The starting design is a 64-residue minibinder that sits against deoxycytidine deaminase from Desulfomonile tiedjei, pairing a short strand with one of the target's strands and laying a helix across the neighboring surface.

Target sequence: MICVLTGEKIASLTQGLISAKKQKGECSLDLTVRSISQIETAGTLDFGGSEYTEASVQELIPEKRDPQEPYGWWKLKPGKYLIAYNESIIPPSNTVIMIFPHQRLVAAGISHESTAVDKLDTSIRILMNIGPEGGAIKENARISRALVVVSEPE

Starting design: GVVRIDAKFLQKLFRNFIHKAKSDDELYELVRQYFKDNGLEDDEQQFSAVMEILAALFYELKNQ

Co-folded model of the target and the binder:
Amino acid sequence: MICVLTGEKIASLTQGLISAKKQKGECSLDLTVRSISQIETAGTLDFGGSEYTEASVQELIPEKRDPQEPYGWWKLKPGKYLIAYNESIIPPSNTVIMIFPHQRLVAAGISHESTAVDKLDTSIRILMNIGPEGGAIKENARISRALVVVSEPE
Amino acid sequence: GVVRIDAKFLQKLFRNFIHKAKSDDELYELVRQYFKDNGLEDDEQQFSAVMEILAALFYELKNQ
């Protein structure tokens, strides 16, 4: 037996929603971009962790198309980026949050790594890929979708 | 709050449709028709939960 939370239940566990009505699916929650960072220096990996280092990053400043607009755009050259969300989700124990690219992001020619986490807090970063055509993402765009699965024995 | 999915049912849908569909829209139509053919057309929560999972897997297969 596989169990998933309803979109309404996910929203009830979520802080930082821009619009619950627009972000709720029946069994999902749309996630919105808070920041995009460019990777400057690769990190390192080892087996034990004593030689593990994170990549260094530079947060990108979104630019308004028109000074009168309230929100700006990230205009992205091809490359790899880290995205962070506005939303935080602290689900019950024995659950897993699965995060996938929103179909809108894919249709715009952009992808990011799908991931699984026990909670979504402000420290979570997702690796995003911008292809040869470049990309444009507006502040607070709905770029990902969260599904919450209960990890119970059948 | 929670939608329960039989794992064997989900696996059957995956085996039948994930490689057959040429697009997200076709996947949706195939699964919707399967629900109808099996008397499940009124269970929108089950359909939505199944579709969220299958659509995510379909994305991963097409964007390897």

All structures and outcomes here are computed predictions, so experiments could tell a different story.

The binder's G1, V3 and I5 make backbone hydrogen bonds with target T6, V4 and I2, respectively. Along the binder's third helix, E52 forms a salt bridge with target R145, A56 rests on target F100, Y59 lies against target P101 and V106, and E60 hydrogen-bonds to target S114. Each variant is made from the best design so far and compared with it.

The first variant, V2->P with Y59->W, is expected to be a weaker binder. The original side chains touch target C3, P101 and V106, but the variant cannot be placed reliably. Proline may distort the strand, or tryptophan may fit poorly.

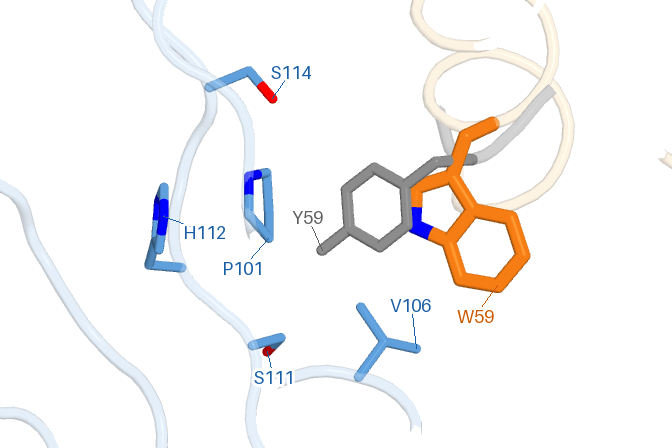
Y59->W near target P101 and V106, with the old side chain gray, the new one orange and target residues blue. In every panel, a dashed line is a polar contact in that particular model; a bond that most other predictions lack is treated as absent in the text.

Combining R4->Y, D6->E and I53->A is expected to give a much weaker binder. Beforehand, R4 lies against target M1 and C3, D6 grazes M1, and I53 meets target V4. The new arrangement is uncertain, though shrinking isoleucine to alanine could leave a hydrophobic gap.

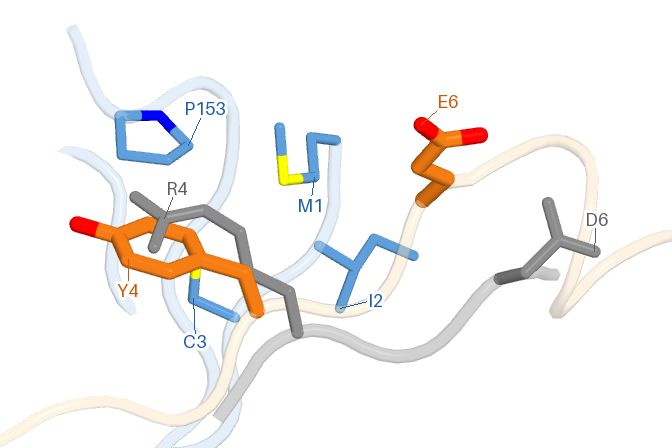
R4->Y and D6->E beside target M1, I2 and C3.

With R4->E alone, predicted binding is about the same. Glutamate rests on target M1 and C3 just as arginine does, suggesting that charge matters little here. R4 stays.

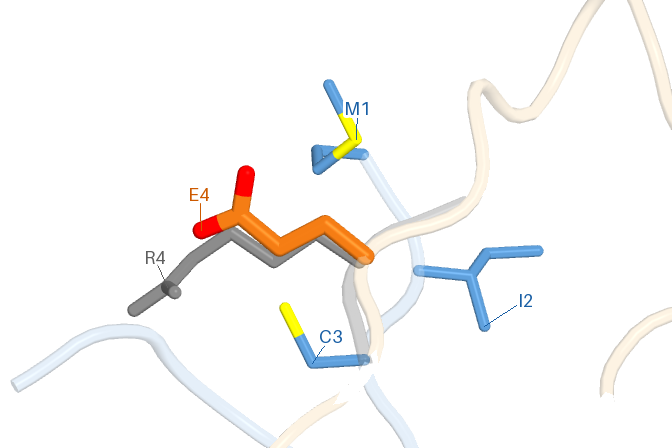
R4->E next to target M1, I2 and C3.

Q45->K, in the third helix, is expected to make a comparable binder. Glutamine skims target T6 and C27, and lysine skims E26 and C27. Elsewhere, the binder gains contacts with target L147 and H112 but loses its hydrogen bond to Q103. The change is not kept.

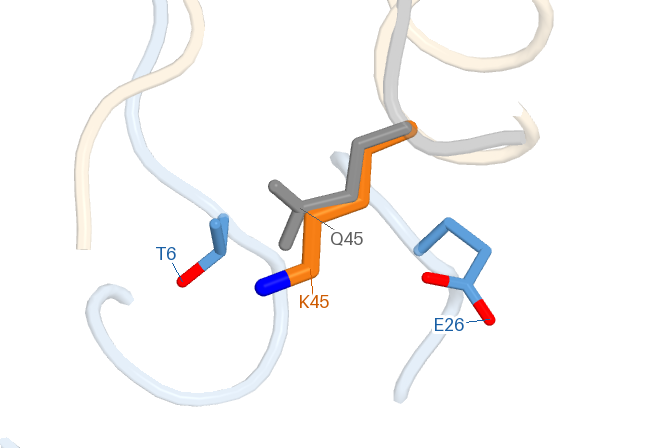
Q45->K with target T6 and E26.

A weaker binder is expected from V2->K. Valine sits against target C3, while the lysine variant has no dependable placement. Side chains that branch at the beta carbon, as valine does, favor strands, which may explain why flexible, charged lysine serves less well.

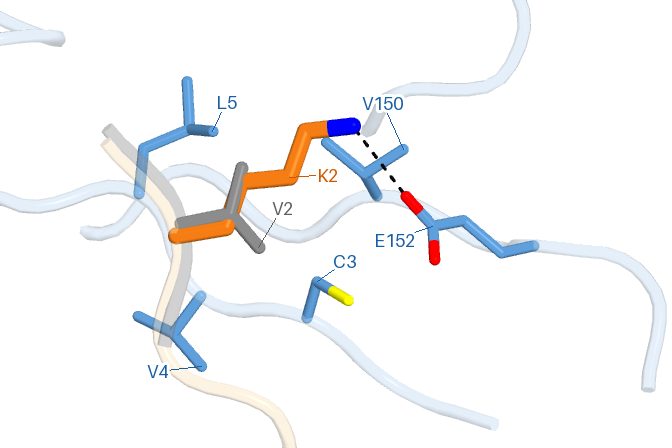
V2->K near target C3, V4 and L5.

Together, G1->Y, R4->W and Y59->W are expected to make a far weaker binder. They add bulk beside target T6, M1 and C3, and P101 and V106, respectively. Crowding is plausible, but there is no trustworthy structure in which to locate it.

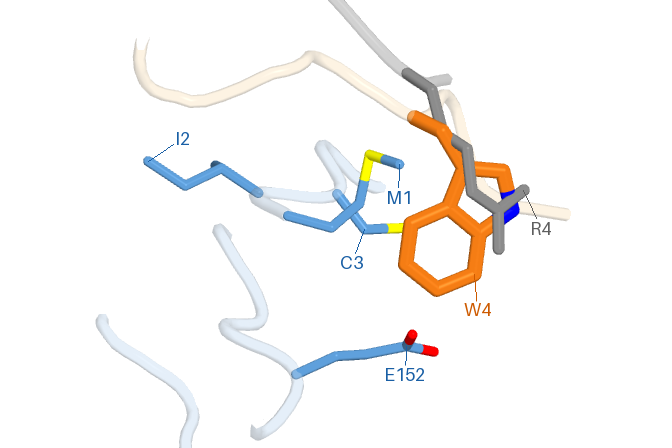
R4->W beside target M1, C3 and E152.

The variant with A7->D, E52->I and Y59->F is expected to be a weaker binder, and its position on the target is unclear. Aspartate puts charge where alanine touches target I2, isoleucine cannot reproduce the polar bonds to target S28 and R145, and phenylalanine lacks tyrosine's hydroxyl. Any of these could contribute.

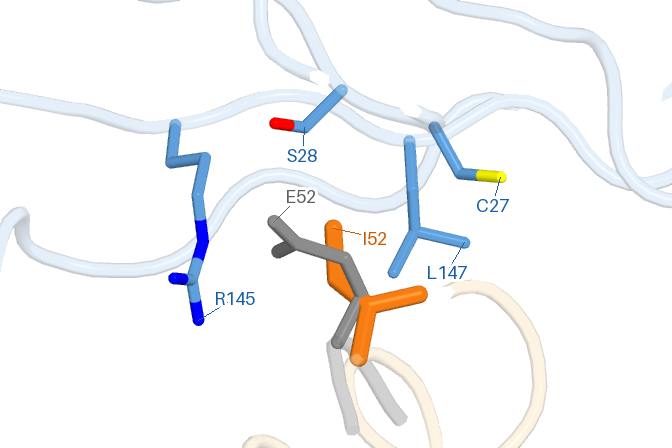
E52->I among target C27, S28, R145 and L147.

For I5->S, Y59->F and E60->P, the expectation is a much weaker binder, with no reliable bound structure. Serine removes a hydrophobic side chain from the strand paired with target I2. Proline gives up the side chain that reaches target S114 and may also disrupt the helix.

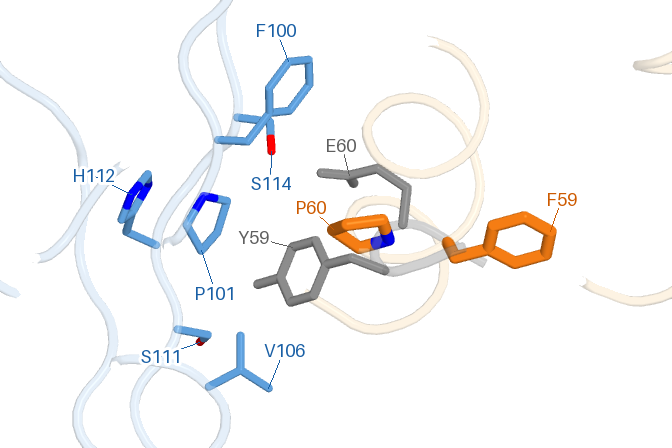
Y59->F and E60->P near target P101, V106 and S114.

Pairing V3->M with E52->N is expected to yield a far weaker binder. V3 normally pairs with target V4, and E52 bonds to target S28 and R145. The new contacts cannot be read with confidence, and this variant alone cannot tell us which change is responsible.

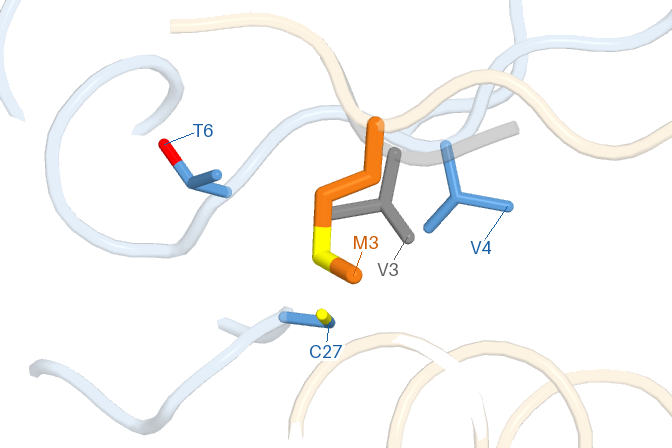
V3->M beside target V4, T6 and C27.

With D24->Y and A55->W, the design is expected to be a stronger binder. A55 makes no lasting contact, whereas W55 reaches from the third helix to target F100, Q103 and V106 and hydrogen-bonds to the backbone of target P101. Tryptophan seems suited to this patch, offering a broad nonpolar face and a ring NH. In the second helix, Y24 leans on target Q103 in place of aspartate's hydrogen bond, and binder Y59 gains a bond to the backbone of target H112. The two changes share the credit, and both are carried forward.

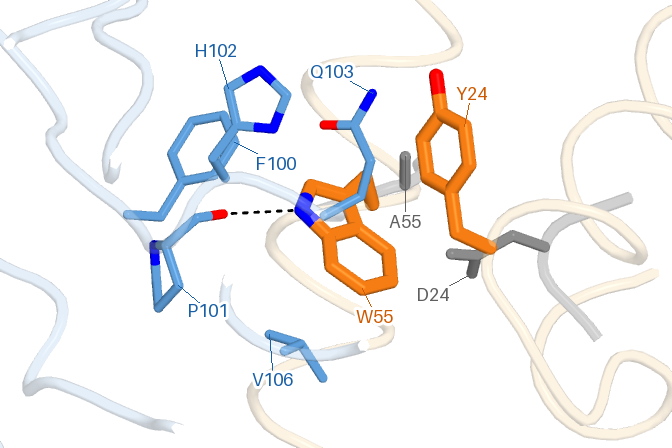
A55->W and D24->Y with target F100, P101, Q103 and V106.

Adding A7->F, A49->S and I53->L is expected to produce a weaker binder. F7 settles against target I2, S49 keeps alanine's contact with target C27, and L53 meets target L147 more fully. However, binder V3 and S48 lose their packing against target C27 as E52 regains it, so local gains may come at the expense of the fit nearby.

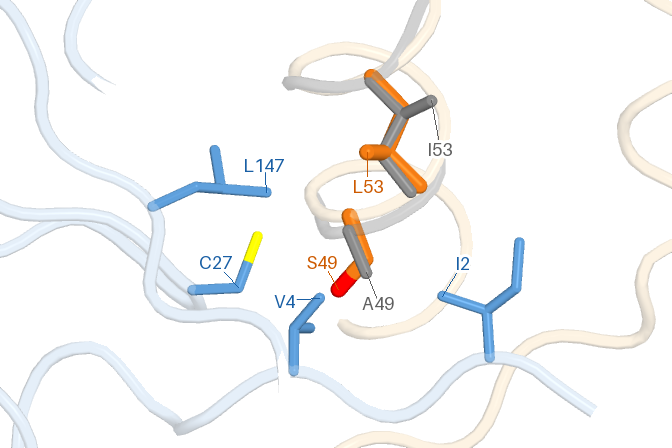
A49->S and I53->L near target V4, C27 and L147.

On its own, A7->D leaves expected binding essentially unchanged. In this design the first-helix alanine only brushes target M1, and aspartate lies against target I2. The position appears to tolerate charge, but A7 is retained.

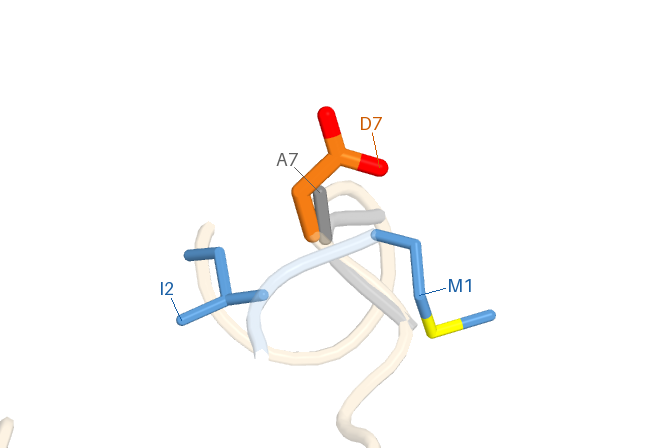
A7->D beside target M1 and I2.

The single change I5->Q is expected to make a much weaker binder. I5 bonds to target I2 through its backbone, which glutamine could also do, yet the variant finds no convincing placement. The branched, hydrophobic side chain probably helps hold the strand in position.

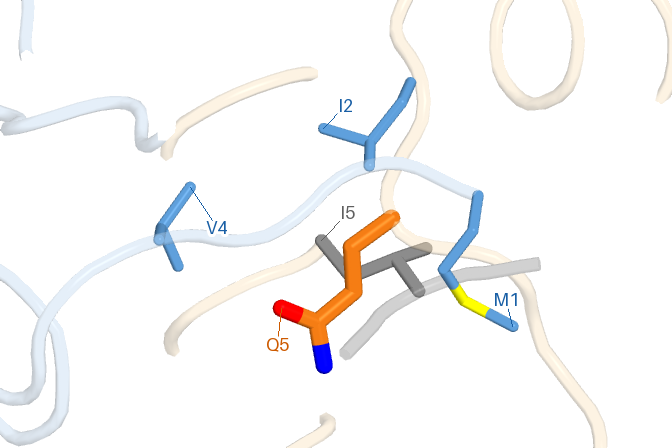
I5->Q, laid onto the earlier design's pose, with target M1, I2 and V4.

E52->N by itself is expected to give a stronger binder. Glutamate hydrogen-bonds to target S28, forms the salt bridge with R145 and presses against L147, while asparagine only grazes these residues, C27 and F100. The contacts do not explain the gain. One possibility is that partly burying a charge beside nonpolar residues costs more than the salt bridge repays. N52 joins the best design so far. This also casts suspicion on V3->M in the earlier pairing, although that variant had a different parent.

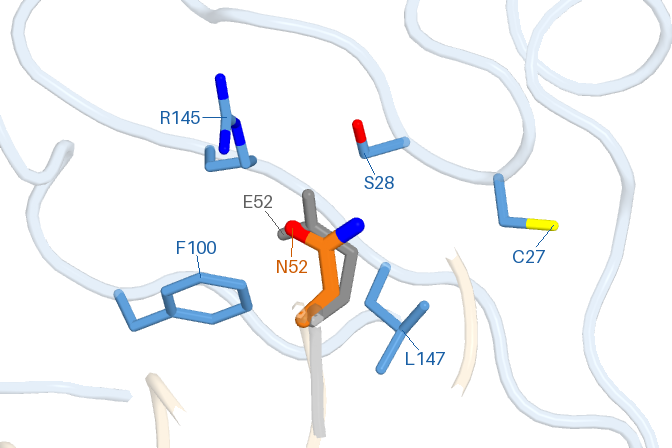
E52->N among target S28, F100, R145 and L147.

A far weaker binder is expected when G1->Y, R4->K and E60->R come together. Y1 and K4 preserve the strand's contacts with target T6, M1 and C3. R60 loses the hydrogen bond to target S114, and binder Y59 slips off target V106. That hints at trouble near the helix end, without isolating a cause.

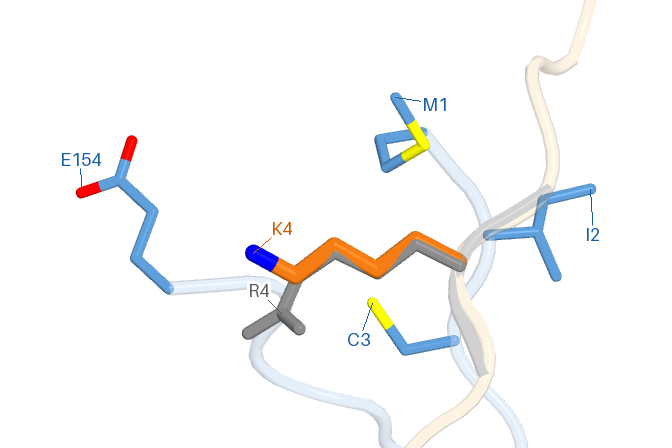
R4->K near target M1, C3 and E154.

The combination V3->T, R4->F and Y59->T is expected to be a much weaker binder. T3 and F4 keep the old strand contacts, but T59 holds only target P101, losing V106 and the bond to H112. Binder E60 gains a backbone bond to target S114 but sits near the like-charged target E113. Loss of the aromatic ring and charge repulsion may both matter.

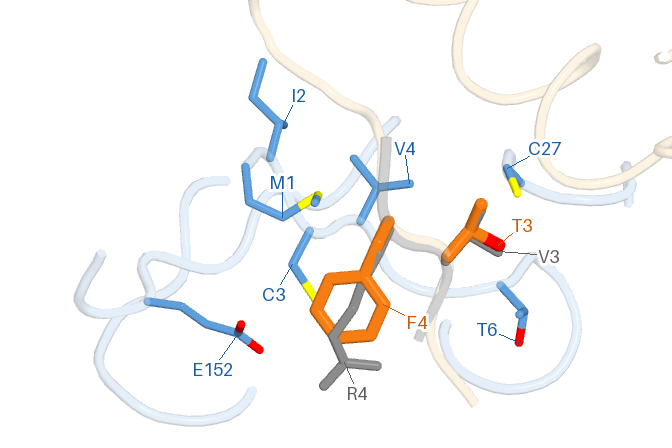
V3->T and R4->F with target M1, C3, V4 and C27.

With R4->K, D6->N and N52->D, the prediction is a far weaker binder. K4 and N6 contact the target much as before. D52 restores the bonds to target S28 and R145 and lies against F100 and L147, while binder S48 loses its hold on target C27. This fits the idea that charge is costly at position 52, though the other changes cannot be excluded.

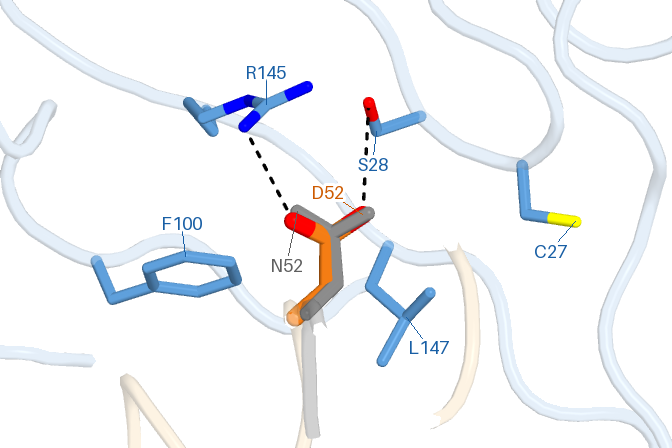
N52->D among target S28, F100, R145 and L147.

Tried on the best design so far, R4->E is expected to give an equally strong binder, or nearly so. Contacts with target M1 and C3 again survive the charge reversal, and arginine remains.

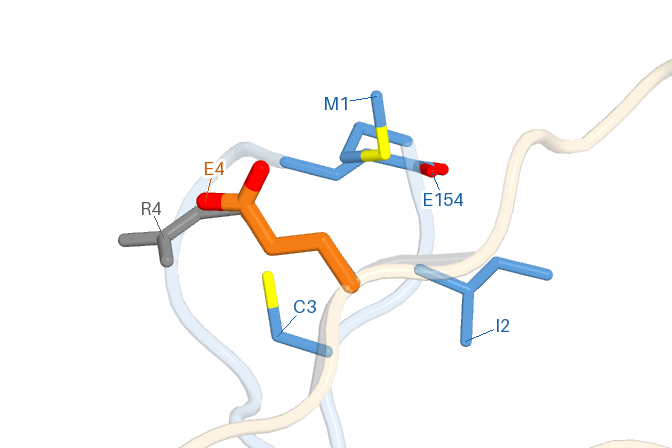
R4->E beside target M1, C3 and E154.

V2->I, R15->D and E44->R together are expected to make a stronger binder. Isoleucine keeps valine's branching and its contact with target C3. Position 15, in the first helix, has no persistent target contact before or after. In the third helix, R44 replaces a negative charge beside target E26 and forms a salt bridge with it. That is an appealing explanation, but no variant isolates it, and all three changes are kept.

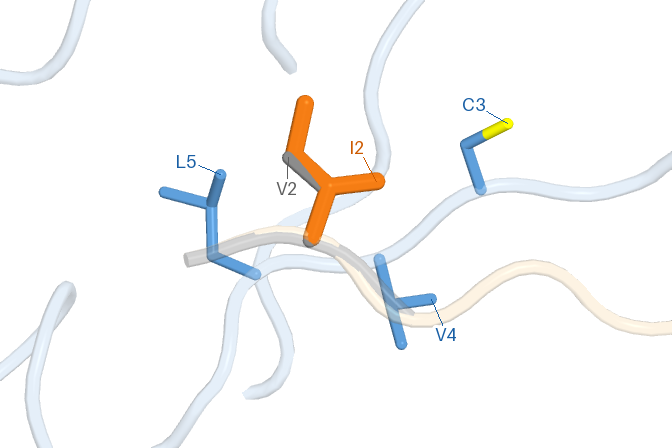
V2->I next to target C3, V4 and L5.

The best design overall carries V2->I, R15->D, D24->Y, E44->R, E52->N and A55->W. Its interface is confidently predicted, and it is expected to be a much stronger binder than the starting design.

Final design: GIVRIDAKFLQKLFDNFIHKAKSYDELYELVRQYFKDNGLEDDRQQFSAVMNILWALFYELKNQ

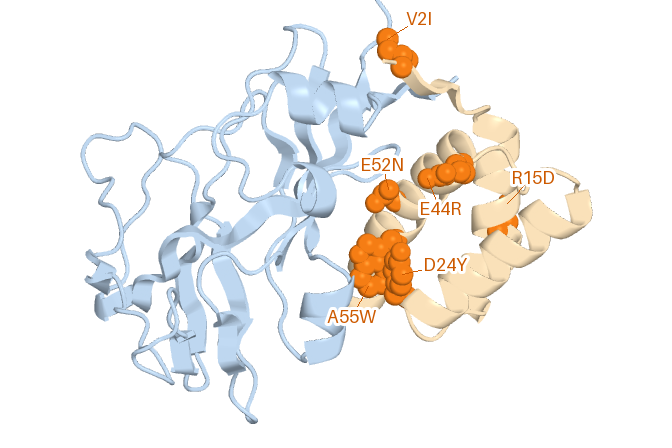
The final complex, with the target pale blue, the binder pale orange and side chains that differ from the start as orange spheres.

Against this target, the predictions favor a binder strand paired with target I2, V4 and T6, carrying beta-branched hydrophobic side chains at binder positions 2, 3 and 5. They also favor aromatics that can hydrogen-bond, binder W55 and Y59, over the target's F100, P101 and V106 patch, with binder Y24 beside target Q103. Among the binder's polar residues, the preferred set is positive R44 facing target E26, neutral N52 near target R145, and E60 reaching target S114. Binder positions 4 and 7 tolerate a negative charge.

The clearest things to avoid in the binder are lysine at position 2 and glutamine at position 5, and glutamate at 52 is less favored than asparagine despite its salt bridge. Replacing binder V3, Y59 or E60 also looks risky, although that evidence, like the support for I2, Y24, R44 and W55, comes only from changes made in combination.